# A nanobody against a PadR domain protein

The starting design was a 113-residue nanobody, modelled against a largely helical surface of a PadR transcription regulator N-terminal domain-containing protein from Haloprofundus. All structures and binding effects described here came from computation, not measurement.

Target sequence: MRRNNRQTNESCVVPPEAATAITPLTGFQRDTLCVVAALDDAAPTGVVIAQTLGDIYEEEITSGRVYQNLRTLVEADLLEKRPIDGRTNAYTVTESSCDGLRAYAAWTEACVEAVGEPHPLFAI

Starting binder: DVQLQASGGGSVQAGGSLRLSCVASQNLSRVATVGWYRQVPGSQRERVALILAGVLFYAGSVEGRFTISRDNAKNSIYLQMNNLKPEDSAVYYCRALIDQPYWGQGTQVTVSS

The two are predicted to dock like this:
């Protein structure tokens, strides 16, 4: 059955502007944002984030990799870091992250909906 | 300091059922991540079932047979294990991710063929 919701718009080819904070990120960085968002009520520490990513990937995630990427995400205004004590920080997602992730998810869904349909610009 | 007390293990015939319980020393209602892991001697501890912010994850080998749940009023995490197989024999550990991972002491499950 052909999909009658297929769009002839350019949003599938070009991510929406709201997703531009997300599109340059690596997959690991996007997964990290998702983990922090999912754990928002717990205000997760770097240790908790690393353990959760290890659970999802079913592998050990090094501390260096996690903290390097957390630092990058804080610098990009996608996470906020809050000290709990002199050695430990908690992390939360920013409004910018949530808006970006939402737009990114919508874009990926639109791309999937285009599979198997003629592209409007080349539908001859 | 958070303490987790696991119980409910035992010996059972293949095809049988067991229900594991894990009671926490403090309230778990705001703890987003809880789970059950298992370990056989000489192997790494493996994830069996996890609740992450309301989303349920199961190892492929137990999906459809095991059910994880939590009862926040009782500060408890459960694992219902049905249609048990000899390969499910292991020490089962509960875990809660609060500010760091906290582990229960383990409870032995032995499934005989």
């Amino acid at each position: 059955m052909r999909r009658n919701n297929r769009q002839t718009n350019e949003s599938c080819v070009v991510p929406p502007e709201a997703a531009t904070a997300i599109t340059p990120l690596t997959g690991f960085q996007r997964d990290t944002l998702c983990v922090v968002a999912a754990l928002d009520d717990a205000a997760p520490t770097g240790v908790v984030i690393a353990q959760t990513l290890g659970d999802i990937y079913e592998e050990e995630i090094t501390s260096g990799r996690v903290y390097q990427n957390l630092r990058t995400l804080v610098e990009a205004d996608l996470l906020e870091k809050r000290p709990i004590d002199g050695r430990t920080n908690a992390y939360t997602v920013t409004e910018s992250s949530c808006d970006g992730l939402r737009a990114y998810a919508a874009w990926t869904e639109a791309c999937v909906e285009a599979v198997g349909e003629p592209h409007p610009l080349f539908a001859i | 300091d958070v303490q987790l007390q696991a119980s409910g293990g035992g010996s059972v015939q293949a095809g049988g059922s067991l229900r594991l319980s894990c009671v926490a020393s403090q309230n778990l209602s705001r703890v987003a991540t809880v789970g059950w892991y298992r370990q056989v001697p000489g192997s790494q501890r493996e994830r069996v079932a996890l609740i992450l912010a309301g989303v349920l994850f199961y190892a492929g080998s137990v999906e459809g047979r095991f059910t994880i749940s939590r009862d926040n009023a009782k500060n408890s995490i459960y694992l219902q294990m049905n249609n048990l197989k000899p390969e499910d024999s292991a020490v089962y550990y509960c875990r809660a991710l609060i500010d760091q991972p906290y582990w229960g002491q383990g409870t032995q499950v032995t499934v005989s063929s």

Residues are numbered sequentially along each chain, without an antibody numbering scheme.

The binder's framework and CDR3 converged on target D55: Y37 hydrogen-bonded to it, R95 formed a salt bridge with it, and R47 bonded to its backbone while pairing with target E58. In CDR2, L50, L52 and A53 rested against target D55, T52 and A38, respectively. In CDR3, L97 touched target V48 and Q51, P101 met Q51, and the backbone of D99 hydrogen-bonded to target T45.

## The CDR loops on the helical face

With A32→M and L97→F, the first candidate was predicted to grip the target worse than the starting design. Binder A32 had grazed target L39, and L97 had lain against V48 and Q51. The larger side chains may have crowded these sites, but the candidate could not be placed reliably, so its contacts were unknown.

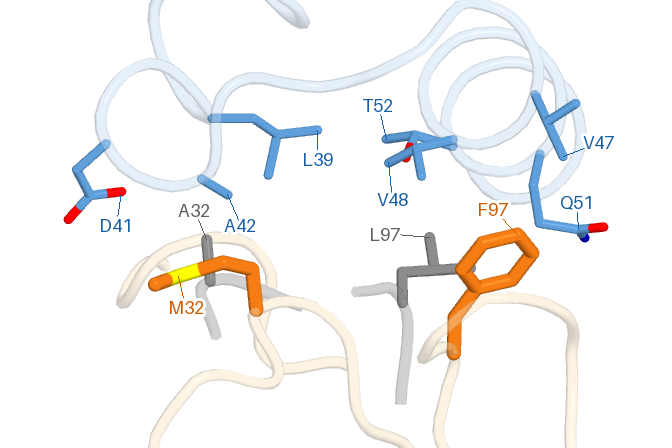
Binder mutations L97→F and A32→M near target L39, V48, Q51 and T52, with old side chains gray, new ones orange and target residues blue. These views use one predicted model apiece and draw its polar contacts as dashes; the discussion ignores those that don't recur across predictions.

After L52→N and Q100→N, the binder was expected to hold on more loosely than the running best. Binder L52 had contacted target T52, while Q100 only brushed V48. No dependable pose emerged. Replacing leucine with a polar amide may have weakened a nonpolar contact, though the two mutations were not separated.

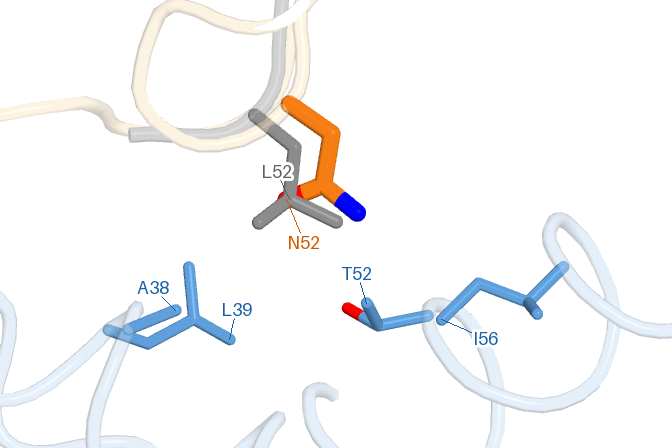
Binder L52→N with target A38, L39, T52 and I56.

Carrying L52→F alone, the next candidate was predicted to be a far stronger binder, and it became the running best. Where leucine had met target T52, phenylalanine reached V35, A38, L39, T52 and I56. Its broad ring probably covered this mostly hydrophobic patch more completely. Elsewhere, binder R30 gained a hydrogen bond to the backbone of target D41, and T33 settled against T52 and hydrogen-bonded to D55, while L97 lost V48.

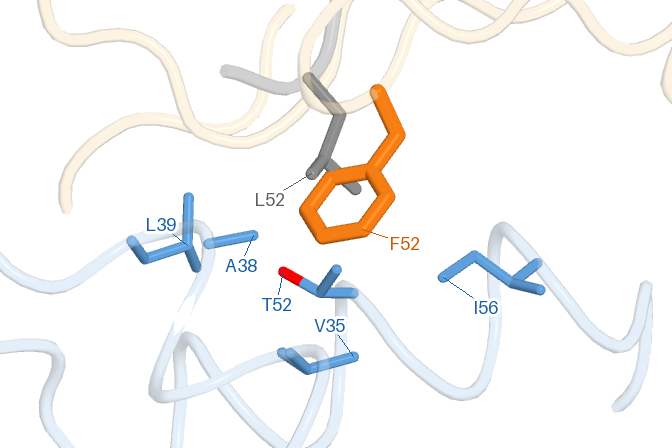
Binder L52→F with target V35, A38, L39, T52 and I56.

## Around target D55 and Q51

The computed effect of L50→F with V55→M was weaker engagement of the target. Binder position 50 kept its contact with target D55 and added I56, while position 55 made no lasting contact in either form. Binder L97 recovered target V48, but T33 lost T52 and its hydrogen bond to D55, and F57 lost its contact with I56. The new contacts apparently did not repay those losses.

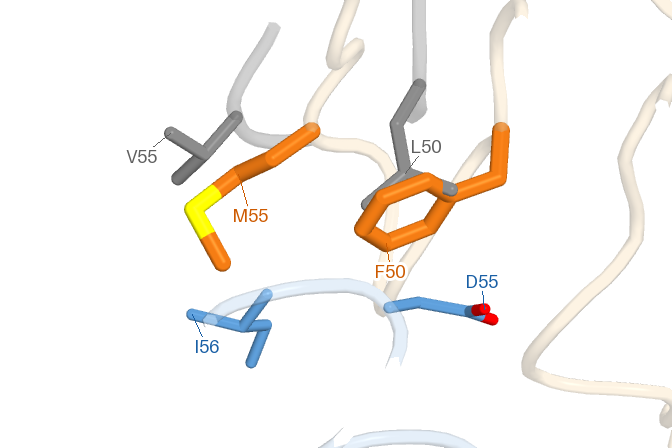
Binder L50→F and V55→M with target D55 and I56.

As a variant of the running best, the candidate with L50→K, F52→I and L97→Y was predicted to be a far weaker binder. The original residues had covered target D55, the hydrophobic patch, and Q51 and T52, respectively. Lysine might seem a natural partner for D55, but no reliable pose showed such a pairing. Losing the ring at 52 was a plausible cost, although any of the mutations could have contributed.

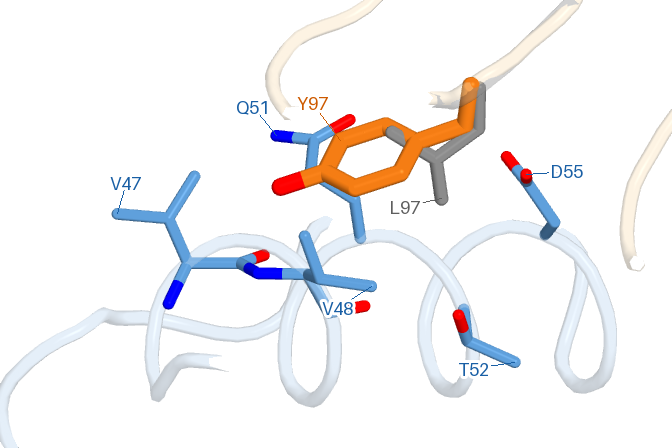
Binder L97→Y, laid onto the earlier design's pose, with target V48, Q51, T52 and D55.

With A53→Y, R95→Y and I98→V, the binder was predicted to grip much worse. Binder A53 and I98 had only skimmed target A38 and V48, whereas R95 had hydrogen-bonded to Q51 and formed a salt bridge with D55. The candidate's placement was uncertain. Tyrosine cannot replace arginine's positive charge, which made position 95 a likely but unproven source of the loss.

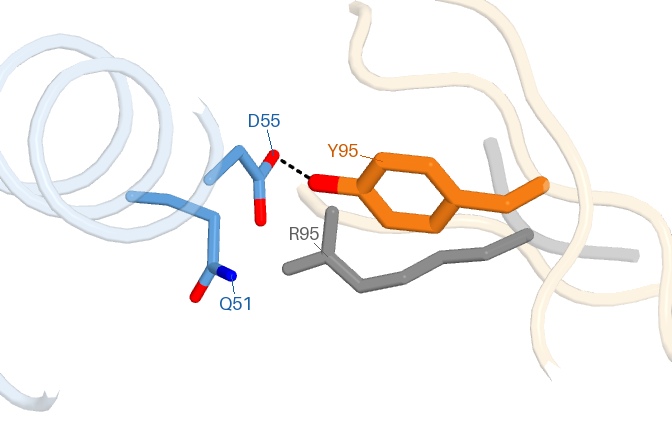
Binder R95→Y with target Q51 and D55.

## The edge at target D41 and A42

After R30→L, V34→L and P101→Q, the binder was expected to hold on more tightly, and this candidate became the running best. Binder position 30 traded its hydrogen bond to the backbone of target D41 for side-chain packing against D41 and A42. Position 34 still made no stable contact, Q101 touched target Q51 more lightly than proline had, and R95 lost its hydrogen bond to Q51. The leucine's new packing offered a plausible explanation, but no mutation could take sole credit.

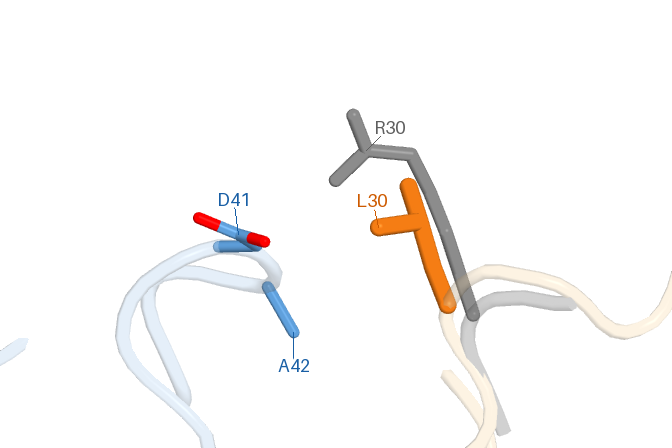
Binder R30→L with target D41 and A42.

## Target D55 to E58 and the flanking loops

Carrying L50→F by itself, the binder was predicted to be weaker than the running best. Phenylalanine lay against target D55 as leucine had, and binder T33 lost its contact with T52. In this setting, the larger ring may have disturbed neighbouring packing without reaching a new partner.

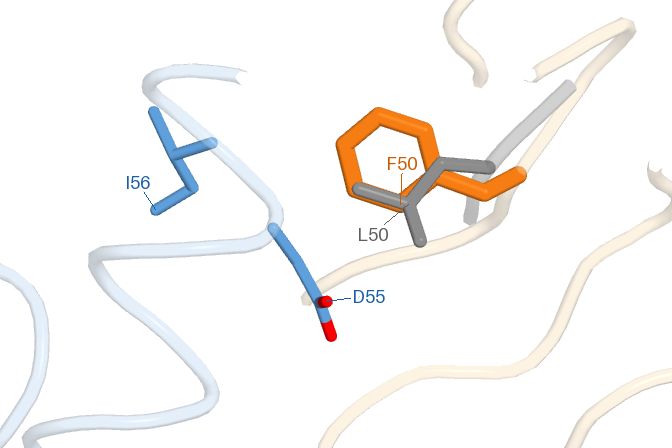
Binder L50→F with target D55 and I56.

Combining L50→F, I98→V and Q101→P greatly reduced the computed engagement. Binder F50 touched target I56 as well as D55, position 98 still just grazed V48, and P101 restored closer contact with Q51. Binder R95 also regained its hydrogen bond to Q51, while L97 lost T52. These contacts did not account for so large a drop.

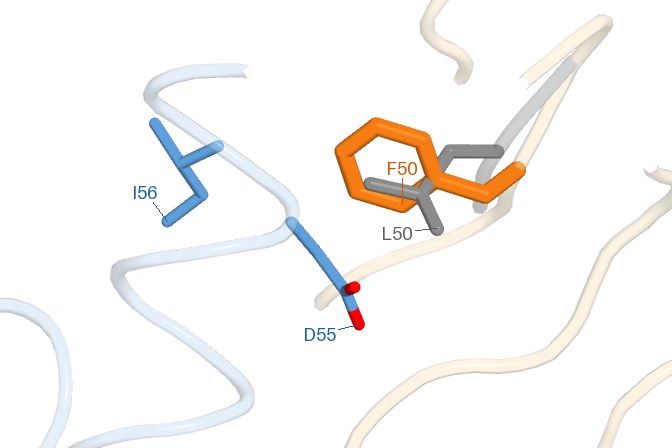
Binder L50→F with target D55 and I56.

As a variant of the running best, F57→D was predicted to bind far more weakly. Binder F57 had rested on target I56. Aspartate gave up that hydrophobic contact and placed a negative charge close to target E58. Both effects were plausible costs in this candidate, which still had leucine at 50.

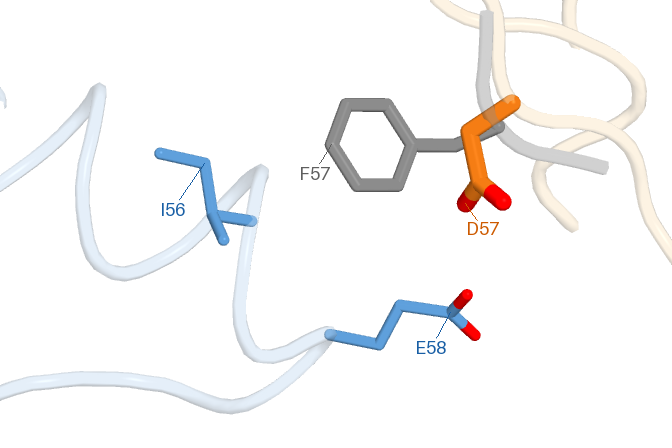
Binder F57→D with target I56 and E58.

With V31→I, L50→Y and L97→F, the modelled grip was much worse. Binder V31 had lightly touched target L39, L50 had met D55, and L97 had covered Q51 and T52. Every replacement added bulk, so crowding was possible, but without a trustworthy pose the cause remained open.

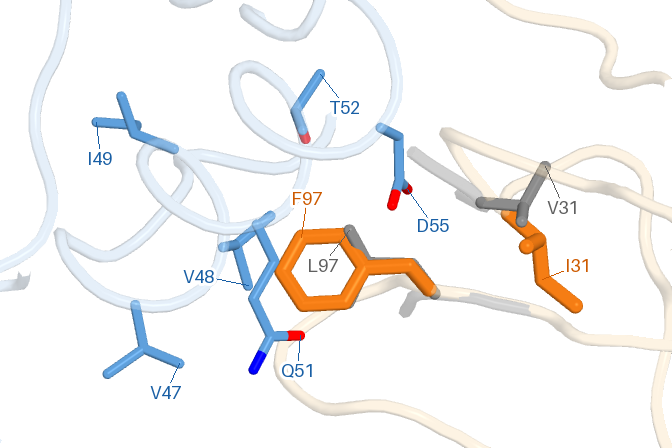
Binder L97→F and V31→I, laid onto the earlier design's pose, with target V48, Q51, T52 and D55.

## The outer positions of CDR2 and CDR1

After G54→R, the binder was expected to hold on about as tightly as the running best, which was retained. Neither glycine nor arginine at binder position 54 made persistent contact with the target. Even a large, charged side chain can matter little when it has no partner.

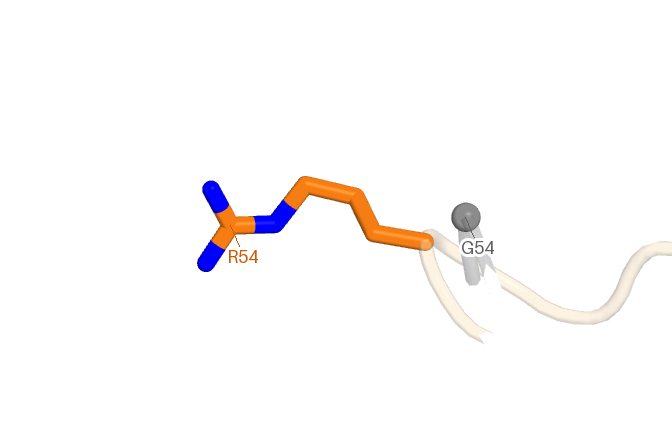
Binder G54→R, with no target residue close enough to be drawn.

Carrying V31→A, the binder was predicted to be about as strong as the running best, and the mutation was not kept. The faint contact between binder V31 and target L39 disappeared, as did that between binder L30 and target D41. Neither appeared to contribute much.

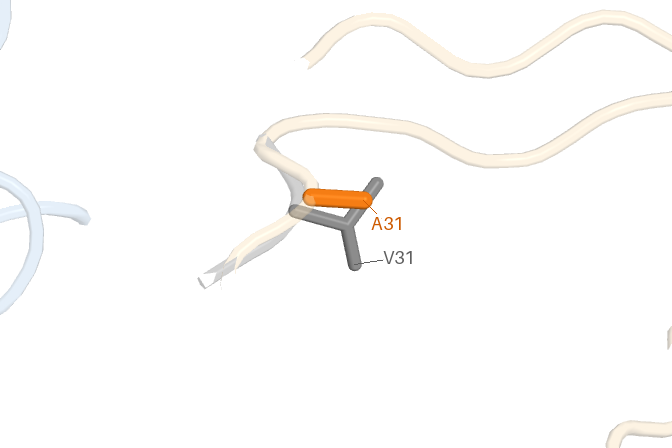
Binder V31→A, with no target residue close enough to be drawn.

The computed effect of L30→D was reduced engagement. Binder L30 had nestled against target D41 and A42, whereas aspartate made no sustained contact. A short, negative side chain was probably ill suited to an edge formed by another aspartate and a nonpolar alanine. Since losing the D41 contact had just been tolerated, A42 may have been the more useful partner.

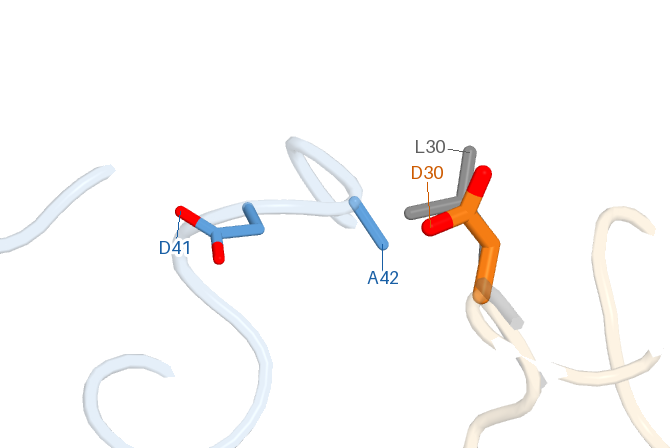
Binder L30→D with target D41 and A42.

## CDR2 and CDR3 along the Q51 to E58 stretch

As a variant of the running best, the candidate with L50→F and F57→D was predicted to be a stronger binder, and it became the new running best. Binder F50 lay against target D55, as leucine had, while D57 gave up I56 and sat near the like charge of E58. Each mutation alone had lowered predicted binding in this same background, so their effects were not additive. Shrinking residue 57 may have made room for the ring at 50, but the contacts did not explain the reversal.

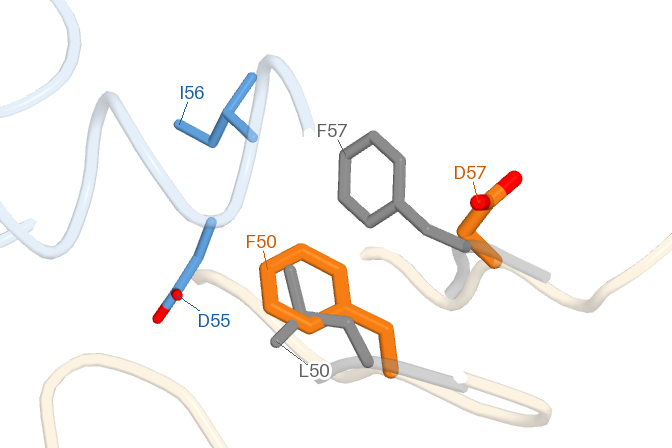
Binder L50→F and F57→D with target D55 and I56.

With V31→A, I98→V and Q101→P, the binder was predicted to grip about the same, and the running best stood. Binder position 31 lost its slight contact with target L39, position 98 went on brushing V48, and proline at 101 sat more closely against Q51. These peripheral changes were probably small or offset one another.

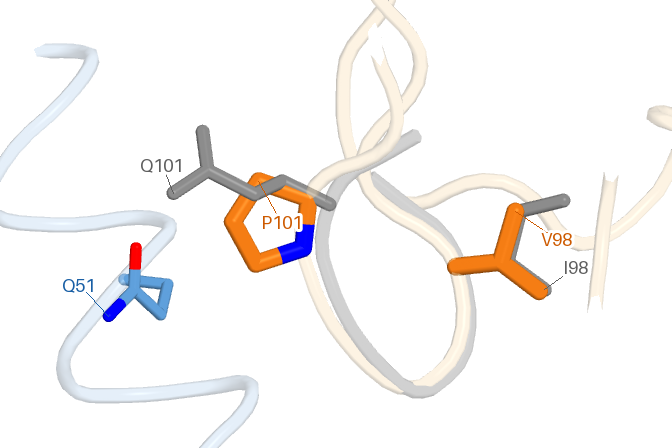
Binder Q101→P and I98→V with target Q51.

After L97→M and D99→E, the binder was expected to hold on more loosely than the running best. Binder position 97 shifted from target Q51 and T52 to V48 and Q51, while position 99 only skimmed V48 in either form. The more flexible methionine may have fitted less well than leucine, though its effect was not isolated.

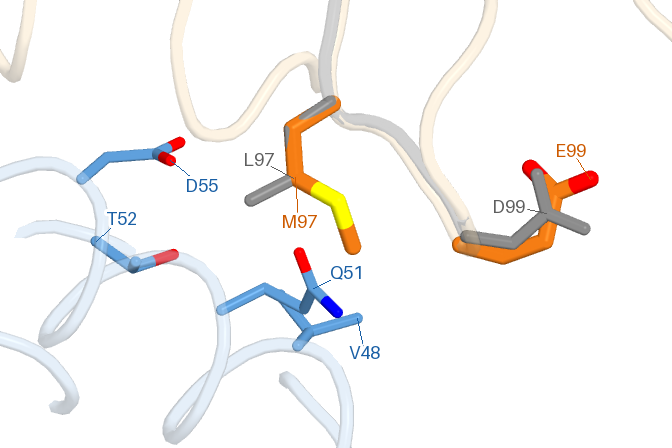
Binder L97→M and D99→E with target V48, Q51, T52 and D55.

## What this target wants

The best design carried R30→L, V34→L, L50→F, L52→F, F57→D and P101→Q. It had a confidently modelled interface and was predicted to bind far better than the starting design.

Final binder: DVQLQASGGGSVQAGGSLRLSCVASQNLSLVATLGWYRQVPGSQRERVAFIFAGVLDYAGSVEGRFTISRDNAKNSIYLQMNNLKPEDSAVYYCRALIDQQYWGQGTQVTVSS

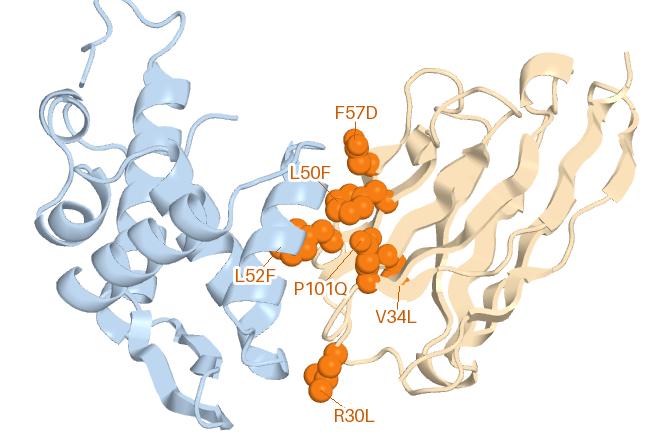
The final complex, with the target pale blue, the binder pale orange and side chains that differ from the start shown as orange spheres.

Above all, the predictions favored phenylalanine at binder position 52, covering target V35, A38, L39, T52 and I56. Beside that patch, the favored design met the target's acidic residues with complementary groups: R95 paired with D55, T33 hydrogen-bonded to D55, and R47 engaged both the D55 backbone and E58.

At the edges, the predictions favored leucine over aspartate at binder position 30, facing target D41 and A42. They also supported keeping L97 against target Q51 and T52, although its aromatic and methionine replacements were only tried alongside other mutations. The final design kept a small alanine at 32, against target L39, while positions 31 and 54 tolerated the substitutions tried singly.

The predictions argued against giving up the ring at 52, the positive charge at 95 or the leucine at 30, and against introducing either F50 or D57 alone. They favored those two residues only as a pair.